# Mutations in a nanobody designed against a Pseudomonadota stress protein

Target, a stress protein from Pseudomonadota: MLQHYVFIKYQDHTPADHIDTFIEKMQALKDRIEEIKTLHIGRDELKEARSWDLILDMQFASIEDLRRYQVHPEHQAIMAFNDPHVADVGAIDFGQ

Starting nanobody (VHH), numbered sequentially like the target rather than by an antibody scheme: EVQLVESGGGLVQAGGSLRLSCVASGIGAGLFYPAWYRQPPGNERDWVATILGGYTSYADSVKGRFTVSRDNAKNTLYLQMNSLEPEDTATYYCWDRDRRIWGQGTLVTVSS

Predicted starting complex, target first:
């Protein structure tokens, strides 16, 4: 199993309903992309200077399956929707 | 710093072909999560094609006509555009999502 974590920081003045819509789109995507084995989305509650805004916690069977997910047209559409509001992204990928 | 530079745009008649290139240059140059986008006149940038780890995907409007490829030794992303239509007229941009950088764009004009 491959563990895929993505941390997202949004630009100042990003509408709250944008983030809600992004979460909704990602939740729906799990049902359409079989490579996604698990998906859990967390919103930060502490809002400190070092805090991110959102975490995507995902599992894939392999790096190959992660790549298939990454290029998937429905994932690309969600990224095009989200990217204009993103200030920063972090990611870590590891086996187990 | 890394720069993305597109080339290969120009004026072409409908039914024609063009090959676009995007070269990543600079210290630490590479293409990590590259894609082609296009911006038709007066419109927003639209996703066209992505290649990652040997996998490719395309917007429905270009499937079967456009082919994305890359040469990792040259840090170059390609877009082969065949059977061009006037609707393909746009400025074409190279995007690396991991680096979050755009190229300056190359203009493609398709005349009828």
């Amino acid at each position: 199993m491959l563990q895929h974590y993505v941390f997202i920081k949004y630009q100042d003045h990003t509408p709250a309903d944008h983030i809600d819509t992004f979460i909704e789109k990602m939740q729906a995507l799990k049902d359409r992309i079989e490579e996604i084995k698990t998906l859990h989305i967390g919103r930060d509650e502490l809002k400190e200077a070092r805090s991110w805004d959102l975490i995507l916690d995902m599992q894939f069977a392999s790096i190959e399956d992660l790549r298939r997910y990454q290029v998937h047209p429905e994932h690309q559409a969600i990224m095009a929707f989200n990217d204009p509001h993103v200030a920063d992204v972090g990611a870590i990928d590891f086996g187990q | 710093e890394v720069q993305l530079v597109e080339s290969g745009g120009g004026l072409v008649q409908a039914g024609g072909s063009l090959r676009l290139s995007c070269v990543a240059s600079g210290i630490g140059a590479g293409l990590f999560y590259p894609a082609w986008y296009r911006q038709p006149p007066g419109n927003e940038r639209d996703w066209v094609a992505t290649i990652l780890g040997g996998y490719t995907s395309y917007a429905d409007s270009v499937k079967g006509r456009f082919t994305v490829s890359r040469d990792n030794a040259k840090n170059t992303l390609y877009l082969q555009m065949n059977s061009l239509e006037p609707e393909d007229t746009a400025t074409y941009y190279c995007w690396d999502r991991d680096r979050r950088i755009w190229g300056q764009g190359t203009l493609v004009t398709v005349s009828s």

All structures and outcomes here come from computation, and no affinity has been measured.

## CDR3 and binder position 53

The first design introduces G53K and R100K into the starting nanobody, which serves as the template until a design surpasses it. Binder G53, in CDR2, only grazes target R67, while binder R100, in CDR3, rests against target V86 and hydrogen-bonds to its backbone. With both mutations, predicted binding deteriorates sharply. The model cannot place the variant reliably. Lysine keeps the charge at position 100 but offers fewer hydrogen-bonding options than arginine, and a long side chain at 53 may disturb the loop; their effects cannot be separated.

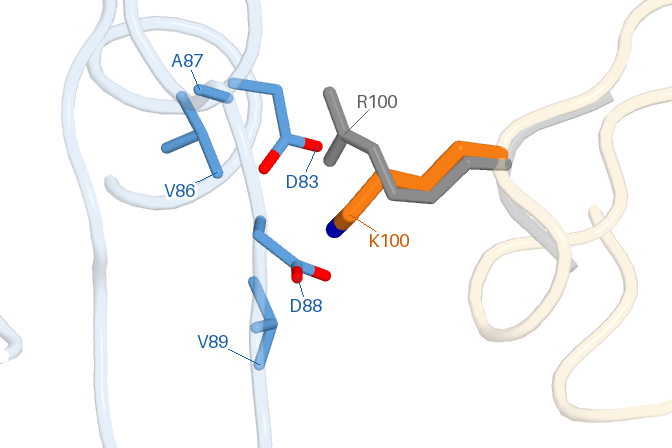
R100K laid onto the template's pose near target D83, V86 and V89, with the old side chain gray, the new one orange and target residues blue. In every panel, a dashed line is a polar contact in that particular model; the discussion ignores those that don't recur across predictions.

G53V is next paired with R97L. Besides the glycine's marginal contact with target R67, this affects a CDR3 arginine that lies against target M79 and forms a salt bridge with target D83. Modeling suggests that the binder loses much of its affinity. No dependable binding mode emerges. Leucine cannot pair with aspartate, and branched valine may not suit a backbone shaped around glycine.

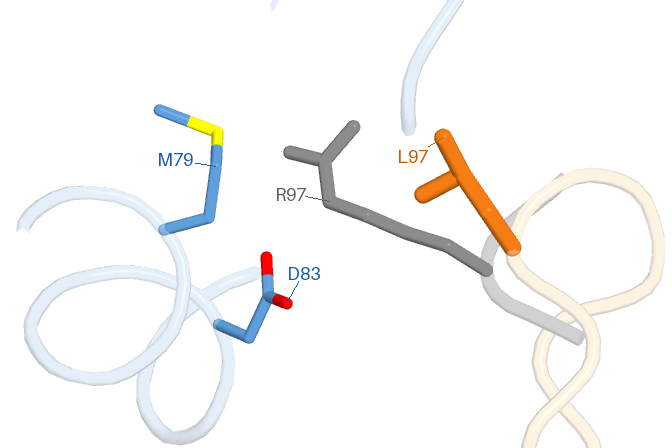
R97L laid onto the template's pose beside target M79 and D83.

R97L alone replaces the same arginine, the partner of target M79 and D83. Relative to the template, predicted binding deteriorates, and the pose is again uncertain. Leucine may be awkward next to the charged aspartate. The decline is smaller than with the double mutation, which suggests that G53V adds a cost of its own.

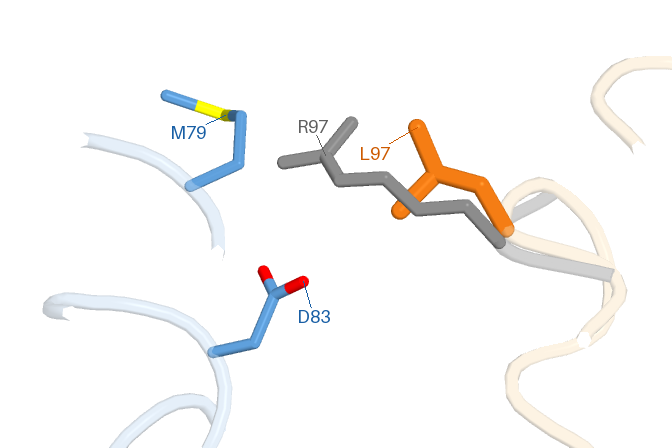
The single mutation R97L, overlaid on the template's pose with target M79 and D83.

## CDR1 and CDR2 against the target's helical surface

L52G removes a CDR2 side chain that nestles against target R67 and Q70. The mutation is predicted to be strongly detrimental to binding, and the complex has no well-defined arrangement. Leucine probably covers the nonpolar stems of these two polar residues, whereas glycine would leave a gap and a more flexible loop.

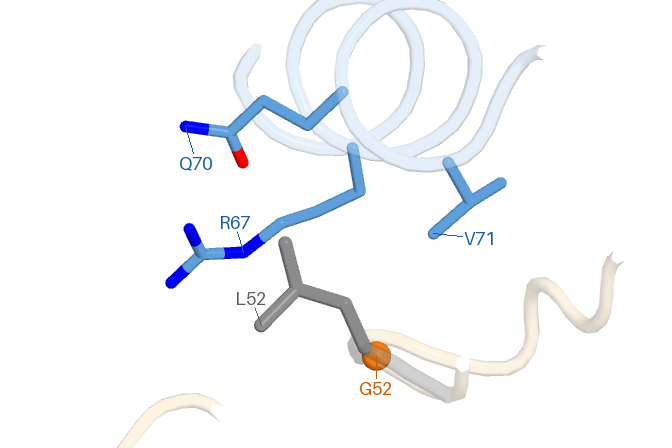
L52G laid onto the template's pose near target R67, Q70 and V71.

Y33F and R97S are introduced together. Binder Y33, in CDR1, leans on target Q70 and hydrogen-bonds to both the Q70 backbone and target Q76; binder R97 meets target M79 and D83. The computed effect on binding is severely detrimental. No reliable contacts can be assigned. Phenylalanine keeps the ring but lacks the hydrogen-bonding hydroxyl, a plausible cost, although the simultaneous change to serine prevents attribution.

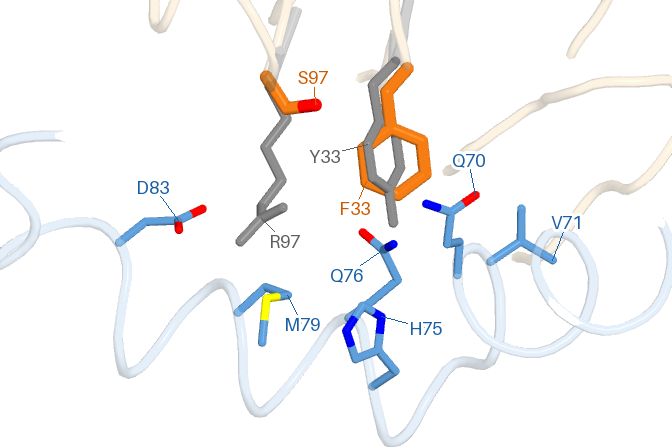
Y33F and R97S laid onto the template's pose, with target Q70, Q76, M79 and D83.

L52H puts an imidazole ring where leucine touches target R67 and Q70. Put simply, the binder is expected to stick far less tightly. Its position on the target is unresolved. Together with the glycine result, this suggests that bulk alone is insufficient, and that a flat, polar ring is a poor substitute for an aliphatic side chain here.

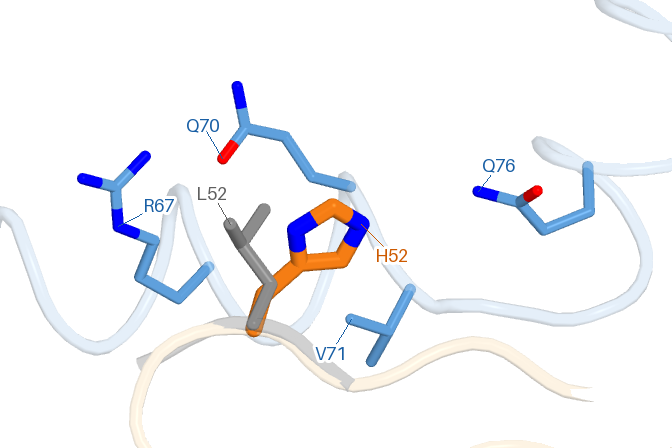
L52H overlaid on the template's pose among target R67, Q70, V71 and Q76.

Y33Q with Y55K replaces two tyrosines. Binder Y33 hydrogen-bonds to target Q70 and Q76, while binder Y55, in CDR2, spreads across target E64, R67, R68 and V71 and hydrogen-bonds to R68. Predicted binding falls far below that of the template, with no trustworthy pose. Both aromatic surfaces are gone, and the lysine would bring positive charge close to two target arginines. Either mutation could be responsible.

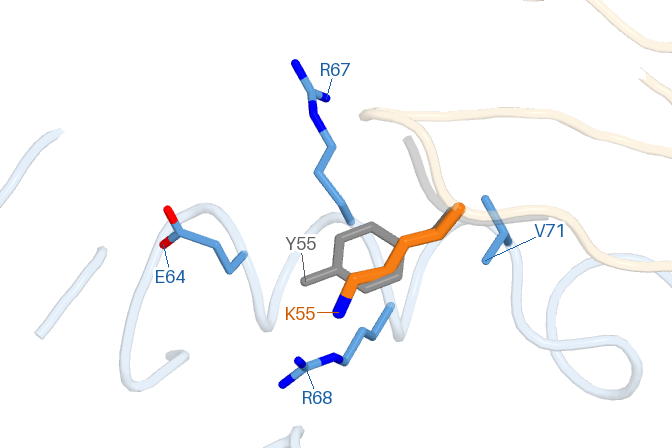
Y55K laid onto the template's pose beside target E64, R67, R68 and V71.

Y55W and S57N enlarge two CDR2 residues. The tyrosine covers the target patch from E64 to V71, and the serine sits against target V71 and P73, hydrogen-bonding to the V71 backbone. Modeling suggests a large loss of affinity. The binder is not docked with any certainty. Tryptophan may be too broad for its site, or asparagine too long for the serine's hydrogen bond; this design cannot distinguish the two.

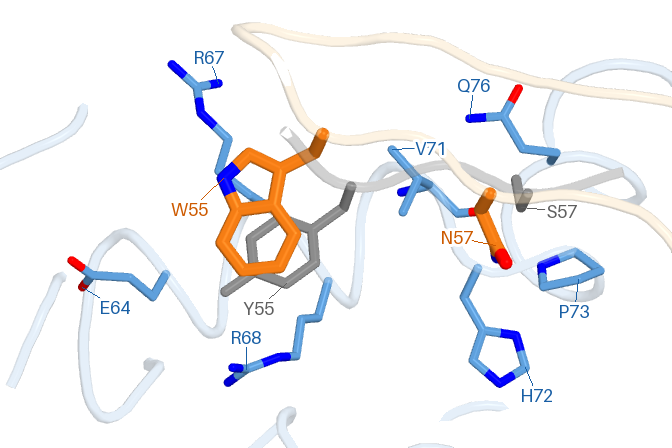
Y55W and S57N with target E64, R67, R68, V71 and P73.

## Binder position 97 and the CDR2 segment from 54 to 57

R97G strips away the side chain that contacts target M79 and pairs with target D83. Relative to the template, predicted binding persists essentially unchanged, and the template is kept. Glycine makes no lasting contact with the target, so the salt bridge appears dispensable in this background. The R97L penalty therefore probably reflects something leucine introduces, such as a poorly accommodated nonpolar branch, more than the absence of arginine.

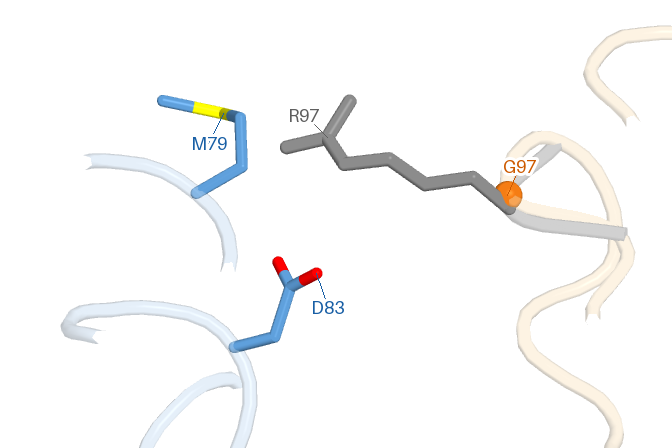
R97G next to target M79 and D83.

S57K lengthens the small residue that touches target V71 and P73 and bonds to the V71 backbone. The prediction is that this is highly detrimental to binding. No convincing complex results. A serine hydroxyl reaching the target's main chain implies a close approach, which probably leaves little room for lysine.

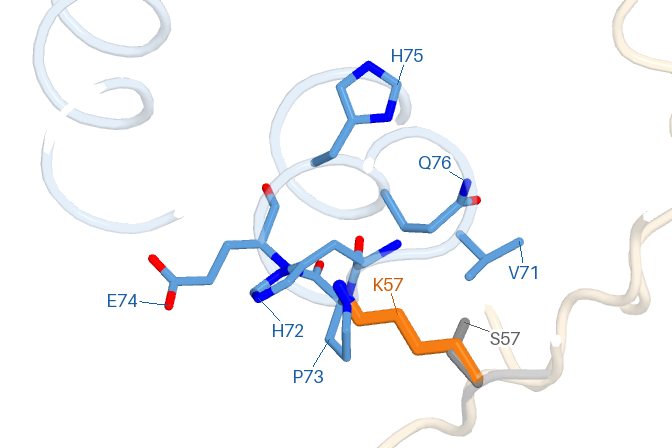
S57K laid onto the template's pose along target residues V71 to Q76.

Y55Q exchanges the ring lying over target E64, R67, R68 and V71 for an amide. Its modeled effect on binding is strongly unfavorable, and the pose becomes indeterminate. Glutamine can form hydrogen bonds, so the likelier deficit is nonpolar surface to lay against target V71 and the arginine stems.

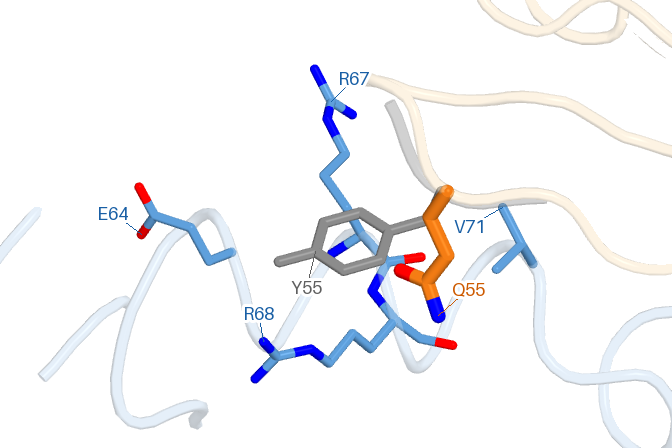
Y55Q overlaid on the template's pose with target E64, R67, R68 and V71.

G54D adds an acidic side chain at a CDR2 position that has no persistent target contact. In the model, the binder sticks more tightly, and this design becomes the template. The aspartate makes no persistent contact either, so direct interactions do not explain the gain. It may stabilize the loop or offer long-range attraction to target R67 and R68.

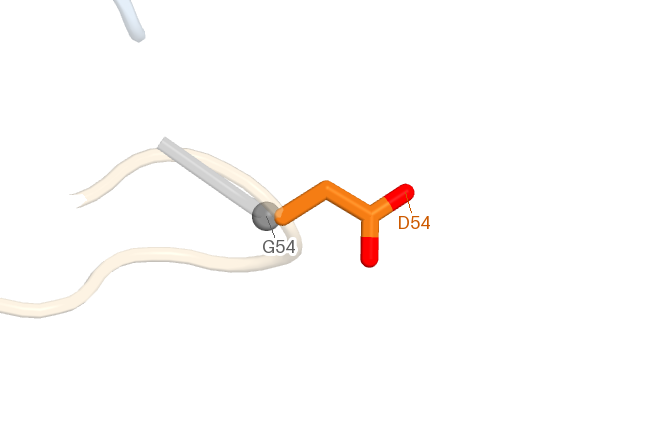
G54D, with no target residue close enough to be drawn.

Y55L is made on the G54D template, where the tyrosine contacts target R67, R68 and V71 and hydrogen-bonds to R68. Predicted binding improves, and the mutation is carried forward. Leucine touches the same residues without the hydrogen bond. Elsewhere, binder R100 gains a salt bridge with target D83 and a hydrogen bond to its backbone. Given the glutamine result, albeit on the earlier template, nonpolar contact seems to matter more at position 55 than hydrogen bonding. The smaller side chain may also let the binder settle differently, bringing R100 to D83.

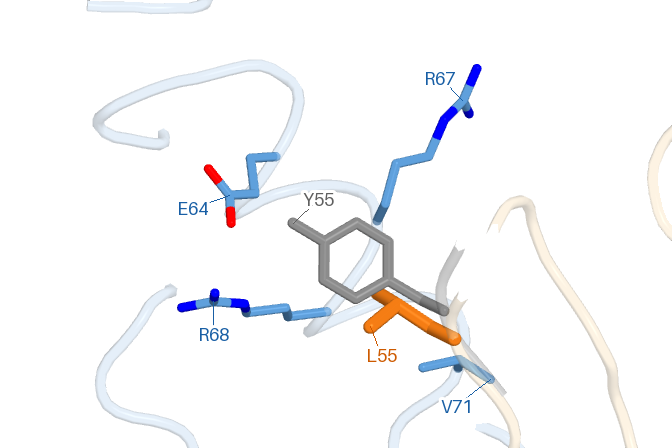
Y55L beside target E64, R67, R68 and V71.

## The surface around target Q70, V71 and Q76

Y33W and R97G are added to the template carrying G54D and Y55L. Binder Y33 still rests on target Q70 and hydrogen-bonds to its backbone and to target Q76. Binder R97 now also bonds to Q76, alongside its contacts with target M79 and D83. Modeling suggests that affinity drops steeply. Tryptophan touches target Q70 and M79 but makes neither of the tyrosine's hydrogen bonds, and glycine provides no stable contact. The earlier tolerance of R97G points toward Y33W as the cause, though R97 may matter more in this template.

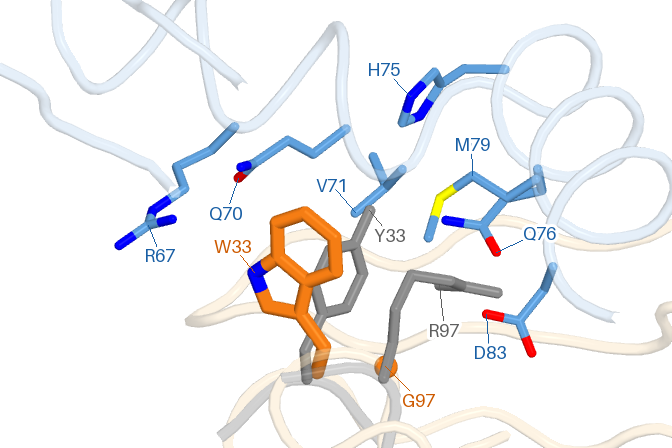
Y33W and R97G with target Q70, Q76, M79 and D83.

S57F places an aromatic ring where serine meets target V71 and P73 and bonds to the V71 backbone. Relative to the template, computed binding deteriorates greatly, leaving the binding mode in doubt. Although valine and proline are nonpolar neighbors, phenylalanine is probably too large, and its side chain cannot supply the hydrogen bond.

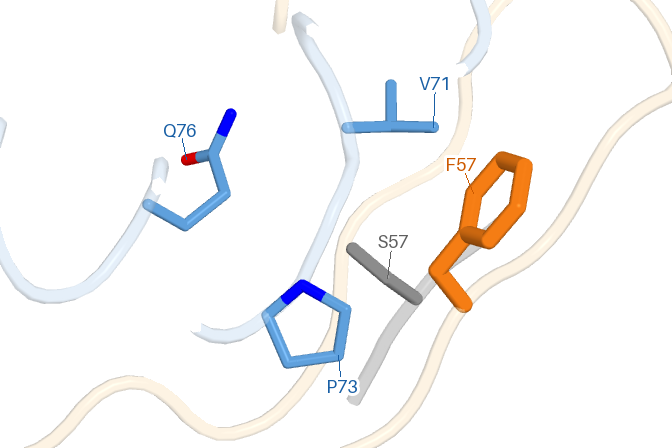
S57F near target V71, P73 and Q76.

L52I moves the branch point of the side chain that contacts target R67 and Q70. The mutation is predicted to be roughly neutral for binding and is not adopted at this step. Isoleucine keeps both contacts and also reaches target V71, while binder Y33 loses its hydrogen bonds to the target Q70 backbone and to Q76. These changes may offset each other. Unlike glycine and histidine, isoleucine preserves the size and aliphatic character of leucine.

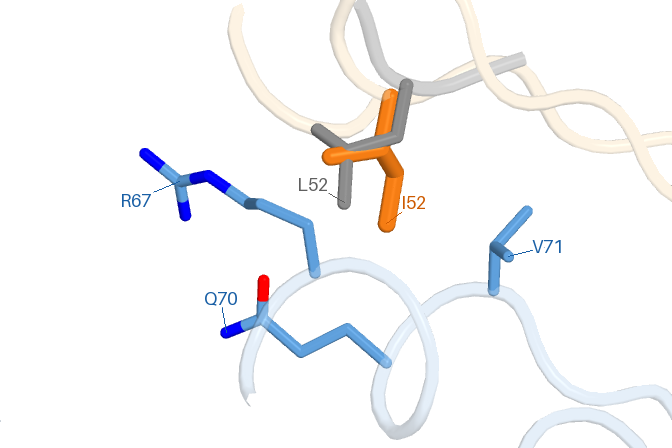
L52I with target R67, Q70 and V71.

S57L substitutes a medium-sized aliphatic group for the serine bound to the target V71 backbone, next to target P73. The predicted effect is a large loss of binding, and no firm pose is obtained. Lysine, phenylalanine and leucine differ in chemistry yet fare alike, which suggests that small size, the hydroxyl, or both are needed.

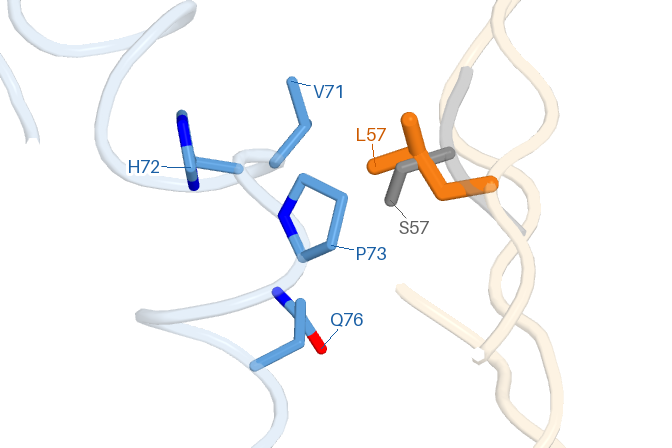
S57L beside target V71, H72, P73 and Q76.

T50W replaces a CDR2 threonine that touches target V71 and Q76 and hydrogen-bonds to Q76. The binder is expected to hold the target much less tightly. Its placement is too uncertain to read contacts from. The indole probably crowds a closely fitted part of the interface, and the threonine hydroxyl is lost as well.

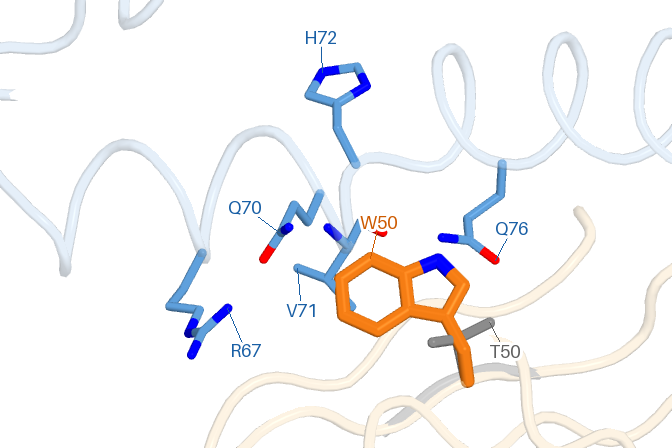
T50W laid onto the template's pose near target Q70, V71, H72 and Q76.

P34V is combined with L52I. Binder P34, in CDR1, has no regular contact with the target, and binder L52 lies against target R67 and Q70. Predicted binding improves greatly over the template, and both mutations are retained. Valine also stays clear of the target, while isoleucine contacts target Q70 and V71. Binder Y33 loses its hydrogen bond to the Q70 backbone but keeps the one to target Q76. Since L52I alone is about neutral on the same template, P34V appears decisive, by itself or in concert with isoleucine. The contacts do not explain why; replacing proline restores a backbone NH and may relieve strain next to Y33.

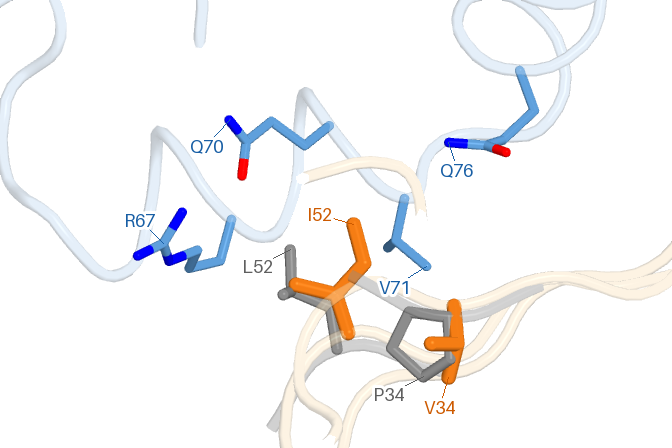
L52I and P34V with target R67, Q70, V71 and Q76.

## The complex and the target's preferences

The best design overall carries P34V, L52I, G54D and Y55L. It is predicted to bind far better than the starting nanobody, with a confidently modeled interface.

Final sequence: EVQLVESGGGLVQAGGSLRLSCVASGIGAGLFYVAWYRQPPGNERDWVATIIGDLTSYADSVKGRFTVSRDNAKNTLYLQMNSLEPEDTATYYCWDRDRRIWGQGTLVTVSS

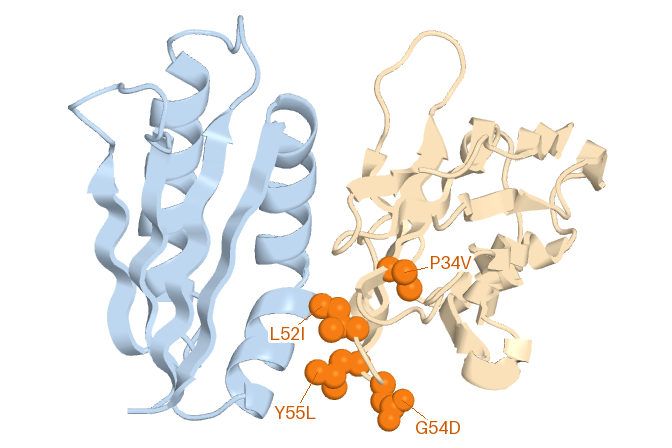
The whole final complex, with the target pale blue, the binder pale orange and side chains that differ from the start as orange spheres.

The predictions favor a binder that covers the target's helical surface from R67 to D83 and reaches loop residue V86. Aliphatic side chains suit the region around target R67, R68, Q70 and V71: leucine or isoleucine at binder position 52, and leucine at 55. Binder F32 adds contact with target R67, and framework Y37 with target A80.

Small hydroxyl-bearing residues are favored where the chains approach closely, with binder S57 bonding to the target V71 backbone and binder T50 to target Q76. Binder Y33 and framework W47 also hydrogen-bond to Q76. Tyrosine is the safest choice at 33, although its replacements occur only in double mutants. In CDR3, R100 engages the backbone at target D83 and V86, whereas the R97 salt bridge to D83 appears optional, at least in the starting background. Away from direct contact, the models favor aspartate at binder position 54 and valine at 34, the latter tested only with I52.

The predictions argue against larger side chains at binder position 57, tryptophan at 50, glycine or histidine at 52, glutamine at 55 and leucine at 97. More tentatively, they favor keeping glycine at 53.